Design review of a nanobody against an Acidisoma antibiotic biosynthesis monooxygenase

The starting design was a 124-residue nanobody that sat with all three CDR loops against a patch of helix and strand on an antibiotic biosynthesis monooxygenase from Acidisoma. All structures and binding outcomes here were computed, with no experimental measurement behind them.

Target sequence: MIHVVAILTAKIGHRAALLAALNAVIDDVRAEPGCIEYQPVIDLAHSSVKFGADTLVVIEKWQDQAALDAHNQGDALKTFLEAAKHVLAQADVHLMQAPG

Starting design: QVQLVETGGGLVQPGGSLRLSCAASGFIFFLYFMGWARQVPGKGLEWVSYINMFSDTEYQSSVKGRFTISRDNAKSTVYLQMNSLKPEDTAVYYCARVRVEEIEDGVRVNIKYWGQGTQVTVSS

Numbering runs sequentially along each chain and follows no antibody scheme. In CDR1, I28 lay against target N72 and V93, F30 against target N72, L77 and L81, and L31 against target L81 and V93. Binder Y32 rested on target D92 and hydrogen-bonded to the backbone of V93, while binder F33 covered target A89 and Q90. In CDR2, M53 touched target Q90, and F54 met the target's helical L81 and K85. In CDR3, R99 leaned on target Q90 and formed a salt bridge with D92, and binder V100 made a backbone hydrogen bond to target Q90. Each variant was built on the best design so far, called the working design, and compared with it.

Once F to H at position 33 was in the sequence, predicted affinity was much higher. The phenylalanine had only rested against target A89 and Q90, whereas histidine hydrogen-bonded to Q90 and to the backbone of A89. A ring with polar nitrogens probably suited the polar groups of this strand better. Elsewhere, binder M53 picked up target L88 and binder I28 let go of target V93. This variant became the working design.

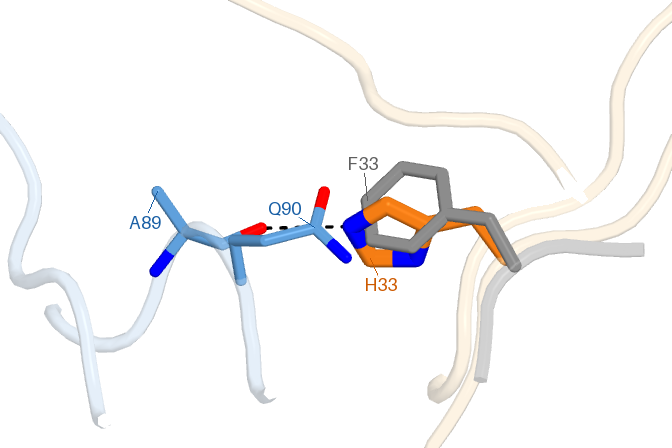
F to H at binder position 33, with the old side chain in gray, the new one in orange, and target A89 and Q90 in blue. Each close-up shows one of several predicted models, with close polar atoms joined by dashes; some don't hold up in repeat predictions, and the text doesn't count them.

Per the model, E to P at position 104 probably left recognition of the target intact. Neither residue made lasting contact with the target from this part of CDR3, which may explain why removing a charge and restricting the backbone mattered so little. The mutation was not kept.

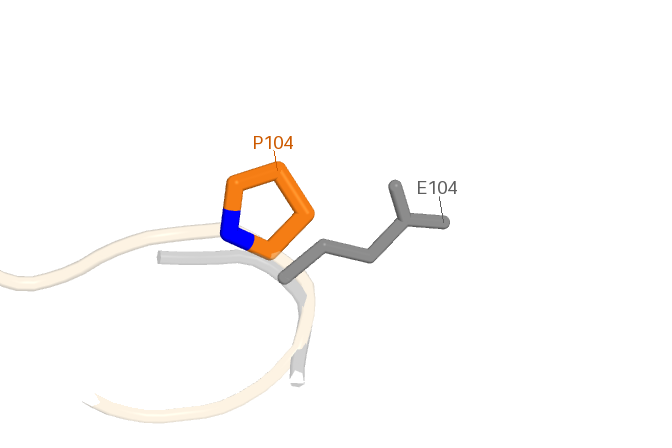
E to P at binder position 104, with no target residue near enough to draw.

The affinity of the variant with F to L at position 54 was estimated to be far below that of the working design. There, this CDR2 phenylalanine lay against target L81, K85 and L88; with leucine, the binder could not be placed reliably. Leucine is hydrophobic too, so the size or flat face of the ring seemed to matter. The working design kept F54.

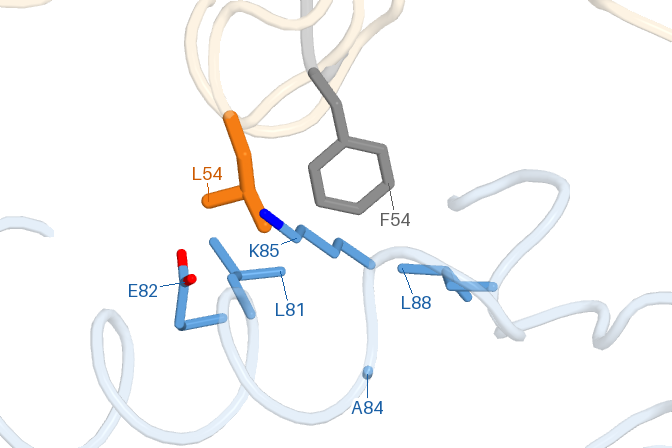
F to L at binder position 54, beside target L81, E82, A84, K85 and L88.

E to L at position 102 yielded a binder expected to grip the target less firmly than the working design. The CDR3 glutamate had reached a target loop, touching K11 and I12 and hydrogen-bonding to the I12 backbone. Leucine touched target T9 and I12, but its side chain cannot accept a hydrogen bond, and that was the likely cost. Binder E102 stayed.

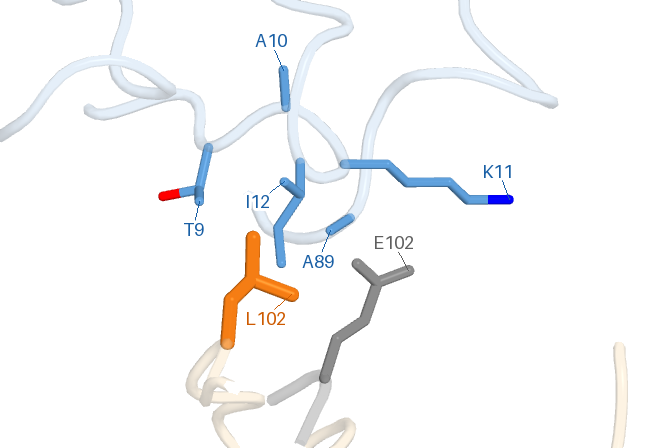
E to L at binder position 102, among target T9, A10, K11, I12 and A89.

Against the working design, F to Q at position 54 was predicted to lose heavily on binding. The ring's contacts with target L81, K85 and L88 gave way to a complex too uncertain to interpret. A polar amide was presumably a poor partner for two leucines and the hydrocarbon stem of a lysine. The variant was set aside.

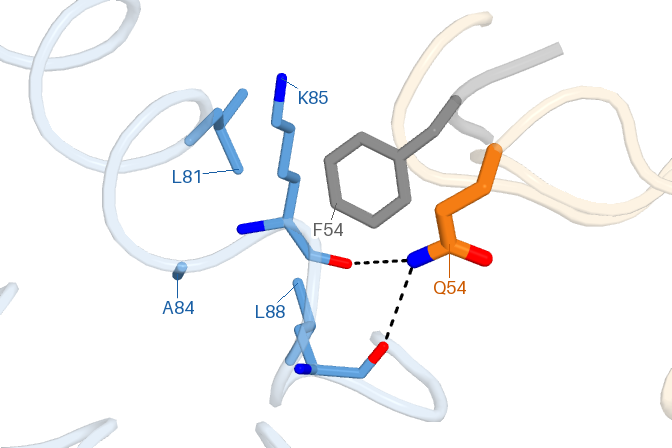
F to Q at binder position 54, facing target L81, A84, K85 and L88.

The prediction for F to I at position 54 was a sharp reduction in affinity. No dependable binding arrangement emerged. Isoleucine kept the hydrophobic character, but its shorter, branched side chain probably could not span target L81, K85 and L88 as the ring had. Binder F54 was retained.

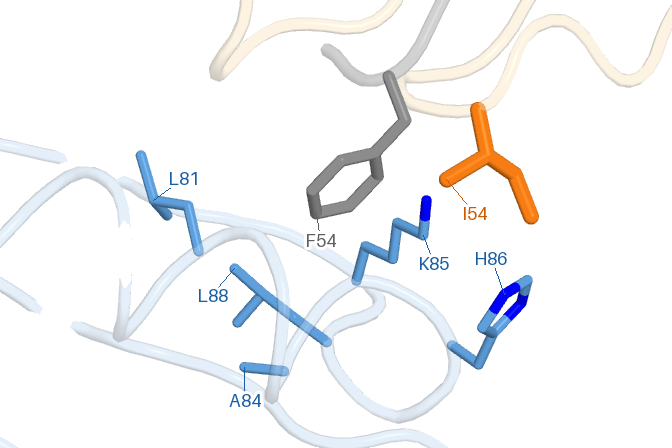
F to I at binder position 54, with target L81, A84, K85, H86 and L88.

With H to T at position 33 in place, computed affinity was lower. The histidine's hydrogen bonds to target A89 and Q90 disappeared, and threonine found no stable contact of its own, although binder M53 gained one with target L81. Threonine can form hydrogen bonds but was probably too short to reach the strand. Binder H33 remained.

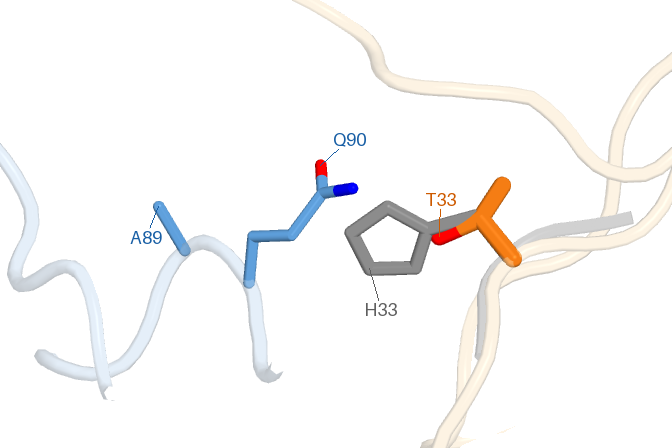
H to T at binder position 33, next to target A89 and Q90.

According to the model, F to T at position 30 probably impaired recognition severely. The CDR1 ring had nestled against N72, L77 and L81 on the target's helical surface, and threonine held on to none of them. A new contact between binder M53 and target Q90 apparently could not make up for the lost hydrophobic packing, and the variant was dropped.

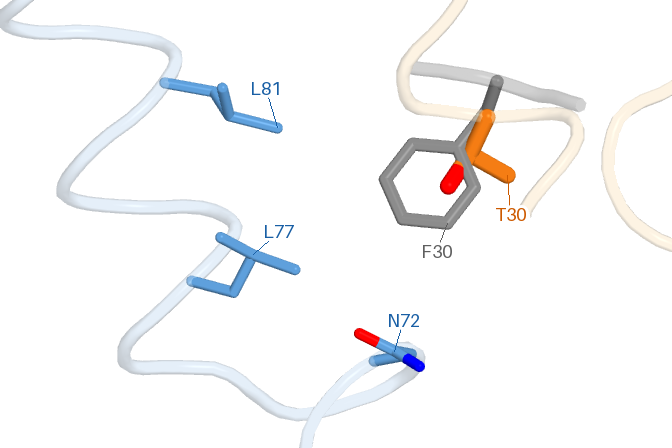
F to T at binder position 30, opposite target N72, L77 and L81.

The variant with F to P at position 54 had an estimated affinity far below that of the working design. Where phenylalanine had covered target L81, K85 and L88, proline left the binder's placement unresolved, so no new contacts could be read. Proline offers much less surface for packing, and its constraint on the backbone may also have distorted CDR2. It was not carried forward.

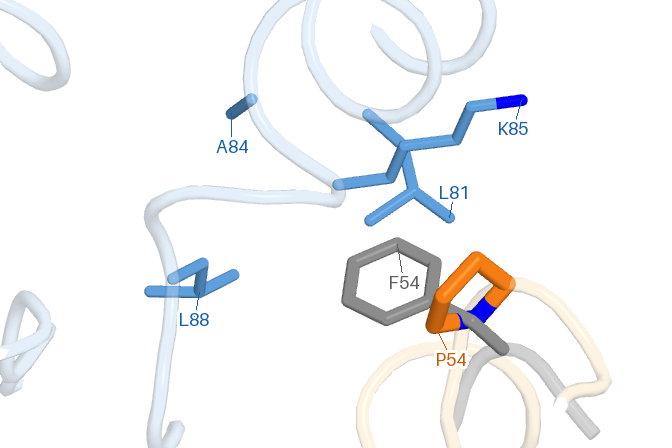
F to P at binder position 54, near target L81, A84, K85 and L88.

N to T at position 52 gave a binder predicted to hold the target more firmly than the working design. Neither asparagine nor threonine touched the target consistently, so the contacts did not explain the gain. An effect on the shape of CDR2, where binder M53 and F54 follow directly, was only a possibility. The working design now carried H33 and T52.

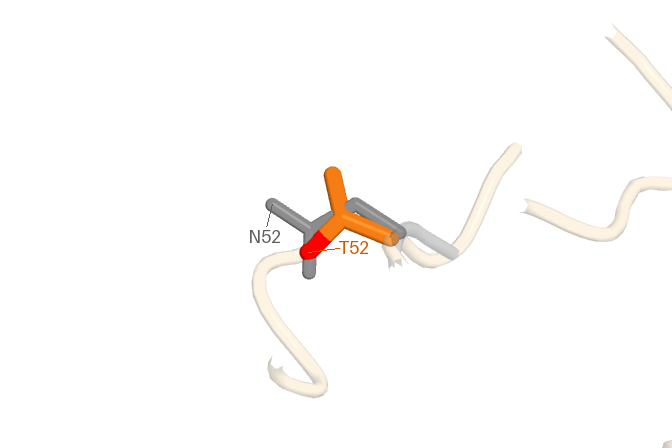
N to T at binder position 52, with no target residue within drawing distance.

Set against the updated working design, F to Q at position 54 again lost heavily on predicted binding. This time the complex could be interpreted: glutamine touched target K85 and hydrogen-bonded to the backbones of K85 and L88, but the ring's packing against L81 and L88 was gone. Binder M53 gained target Q90, while binder E102 lost its hydrogen bond to the backbone of target I12. The new polar bonds seemed a poor exchange for covering the leucines, and binder F54 stayed.

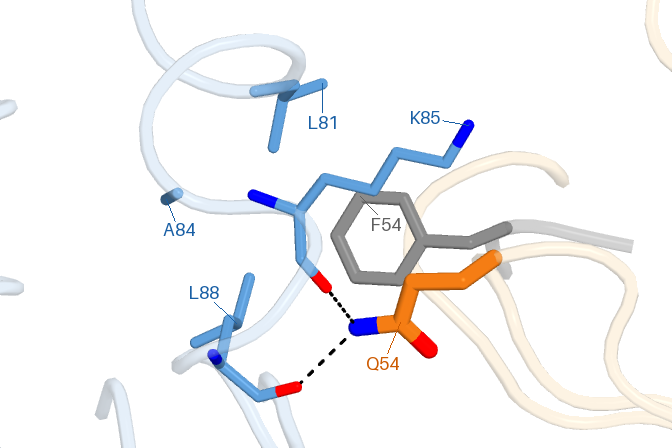
F to Q at binder position 54, alongside target L81, A84, K85 and L88.

Y to G at position 32 was computed to be affinity-reducing. Tyrosine had rested on target D92 and hydrogen-bonded to the V93 backbone, and glycine did neither. The surroundings adjusted: binder I28 traded target N72 for V93, and binder R97 gained a hydrogen bond to the backbone of target A91 and a salt bridge with D92. These may have softened the loss of the side chain, though glycine could also have loosened CDR1. The tyrosine was kept.

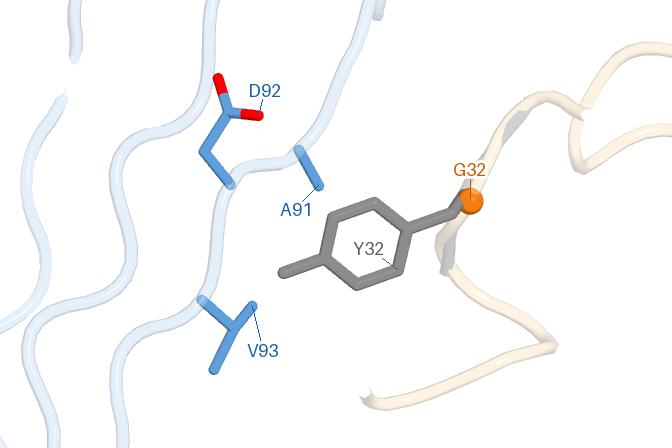
Y to G at binder position 32, by target A91, D92 and V93.

Once H to F at position 33 had restored the starting residue, expected affinity was much lower. In the working design, histidine still hydrogen-bonded to the backbone of target A89, whereas phenylalanine merely touched Q90. Binder E102 also lost both its packing and its hydrogen bond with target I12. The result suggested that the histidine's polar ring remained valuable with binder T52 present, and the reversion was discarded.

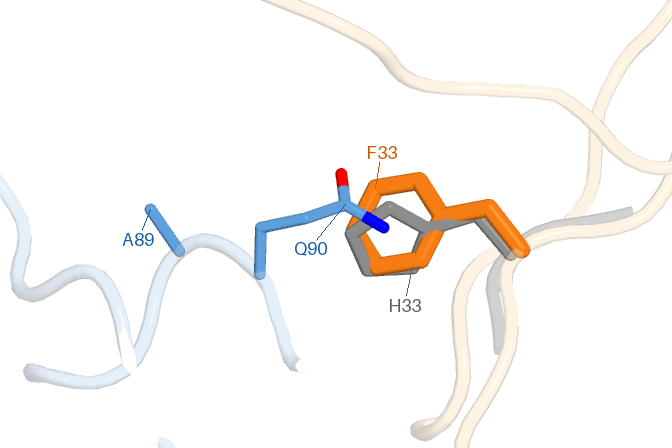
H to F at binder position 33, across from target A89 and Q90.

In the model, R to H at position 99 probably left recognition about as it was. Both side chains leaned on target Q90, and histidine replaced the salt bridge to target D92 with a hydrogen bond. Binder I28 lost its contact with target N72. A full positive charge therefore seemed dispensable here, at least when another polar bond to the aspartate took its place. With no clear gain, the working design kept R99.

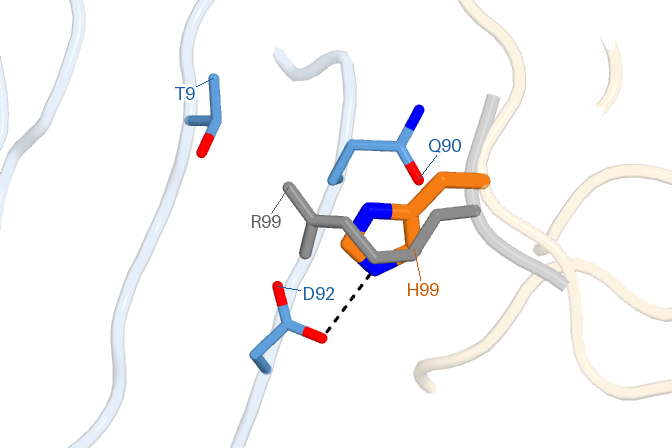
R to H at binder position 99, with target T9, Q90 and D92.

For the variant with M to Y at position 53, affinity was estimated to be far lower than for the working design. Methionine had touched only target L88. Tyrosine lay against target L81, K85 and L88 and hydrogen-bonded to the backbones of L81 and K85. However, binder F54 lost target L81 and L88, and binder V100 lost its backbone hydrogen bond to target Q90. The bulkier residue appeared to have won its contacts by crowding the neighboring phenylalanine off the leucines. Methionine was retained.

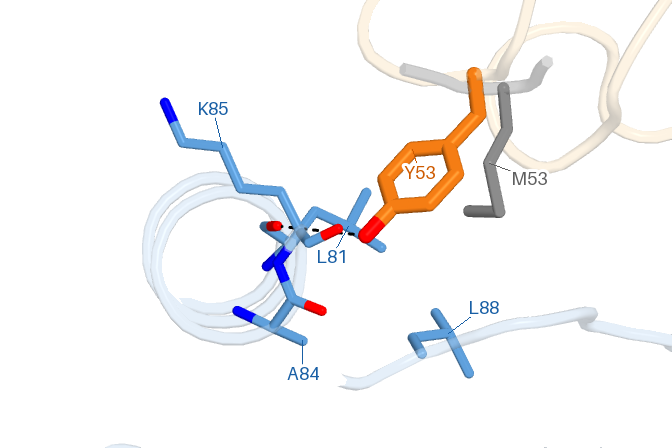
M to Y at binder position 53, beside target L81, A84, K85 and L88.

F to Y at position 30 produced a binder with a weaker modelled grip than the working design. The ring still lay on target L77 and L81, but packing against N72 was replaced by a hydrogen bond to that residue's backbone. The added hydroxyl may have shifted the ring, or cost more to remove from water than its bond repaid. The mutation was not adopted.

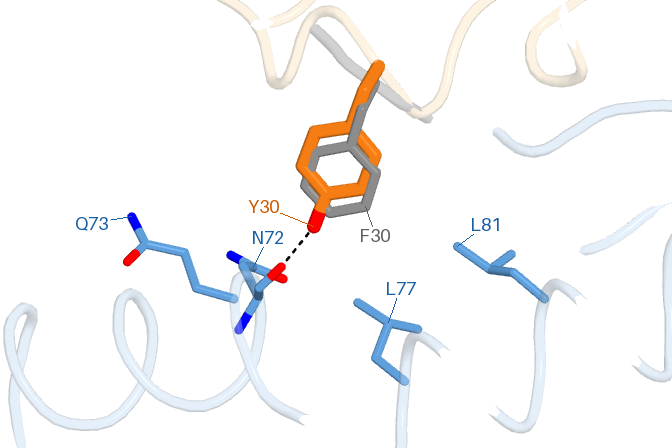
F to Y at binder position 30, among target N72, Q73, L77 and L81.

Against the working design, F to E at position 54 was expected to lose on binding by a wide margin. The ring that had covered target L81, K85 and L88 was gone, and no trustworthy complex took shape. Pairing with target K85 might have seemed plausible for a glutamate, but a charged group was probably ill suited to the flanking leucines. The working design was unchanged.

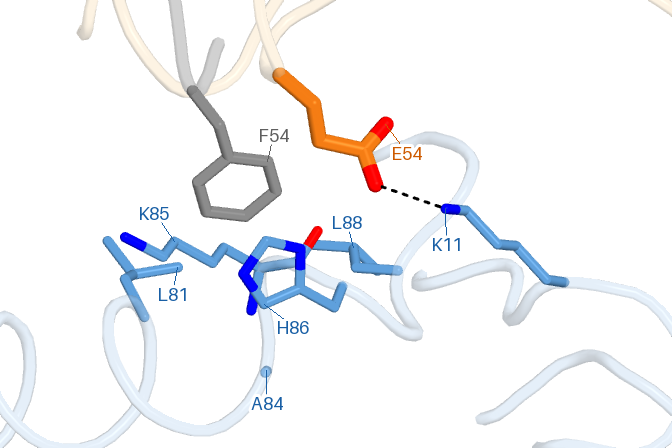
F to E at binder position 54, with target K11, L81, A84, K85, H86 and L88.

F to M at position 30 was predicted to reduce affinity. Methionine kept the contact with target L77 but gave up N72 and L81. A flexible hydrophobic chain apparently did part of the ring's job, which would fit a milder setback than threonine had caused. Binder F30 stayed.

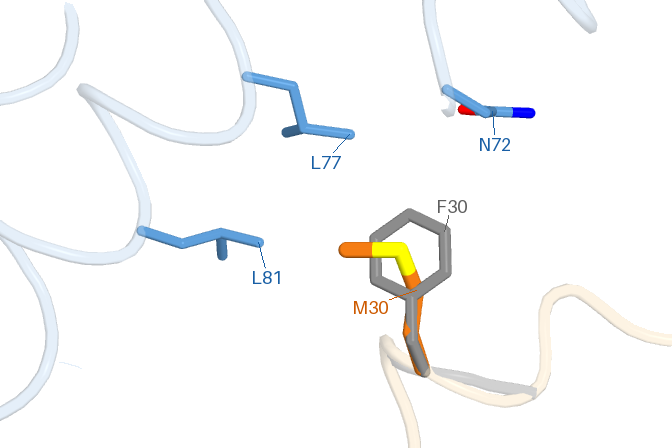
F to M at binder position 30, facing target N72, L77 and L81.

The best design overall carried two mutations, F to H at position 33 and N to T at position 52. It was predicted to bind far better than the starting design, and its interface was modelled with confidence.

Final design: QVQLVETGGGLVQPGGSLRLSCAASGFIFFLYHMGWARQVPGKGLEWVSYITMFSDTEYQSSVKGRFTISRDNAKSTVYLQMNSLKPEDTAVYYCARVRVEEIEDGVRVNIKYWGQGTQVTVSS

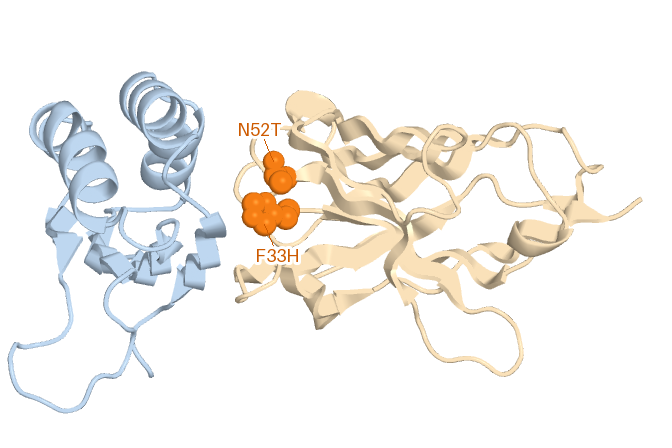
The whole final complex, with the target in pale blue, the binder in pale orange, and binder H33 and T52 as orange spheres.

The predictions favored a binder with two phenylalanines on the target's leucine-rich surface. Binder F54, over target L81, K85 and L88, was the most demanding: leucine, isoleucine, glutamine, proline and glutamate all fared far worse. Binder F30, over target N72, L77 and L81, was preferred to tyrosine and methionine, and strongly to threonine. At position 53, methionine seemed to leave F54 the room that tyrosine took away. Threonine was favored over asparagine at position 52, for reasons the contacts did not reveal.

Along the target's strand and the nearby loop, the predictions favored side chains with the reach to make polar bonds. These were histidine at 33 for the backbone of target A89, tyrosine at 32 for target D92 and the V93 backbone, arginine or histidine at 99 for target D92, and glutamate at 102 for the backbone of target I12. Binder I28, L31 and V100 also touched the target but were not varied, and position 104, which made no lasting contact, tolerated proline. The changes to avoid, on these predictions, were replacing either phenylalanine, putting small or purely hydrophobic residues where polar bonds were made, and adding bulk that gained contacts at the expense of binder F54.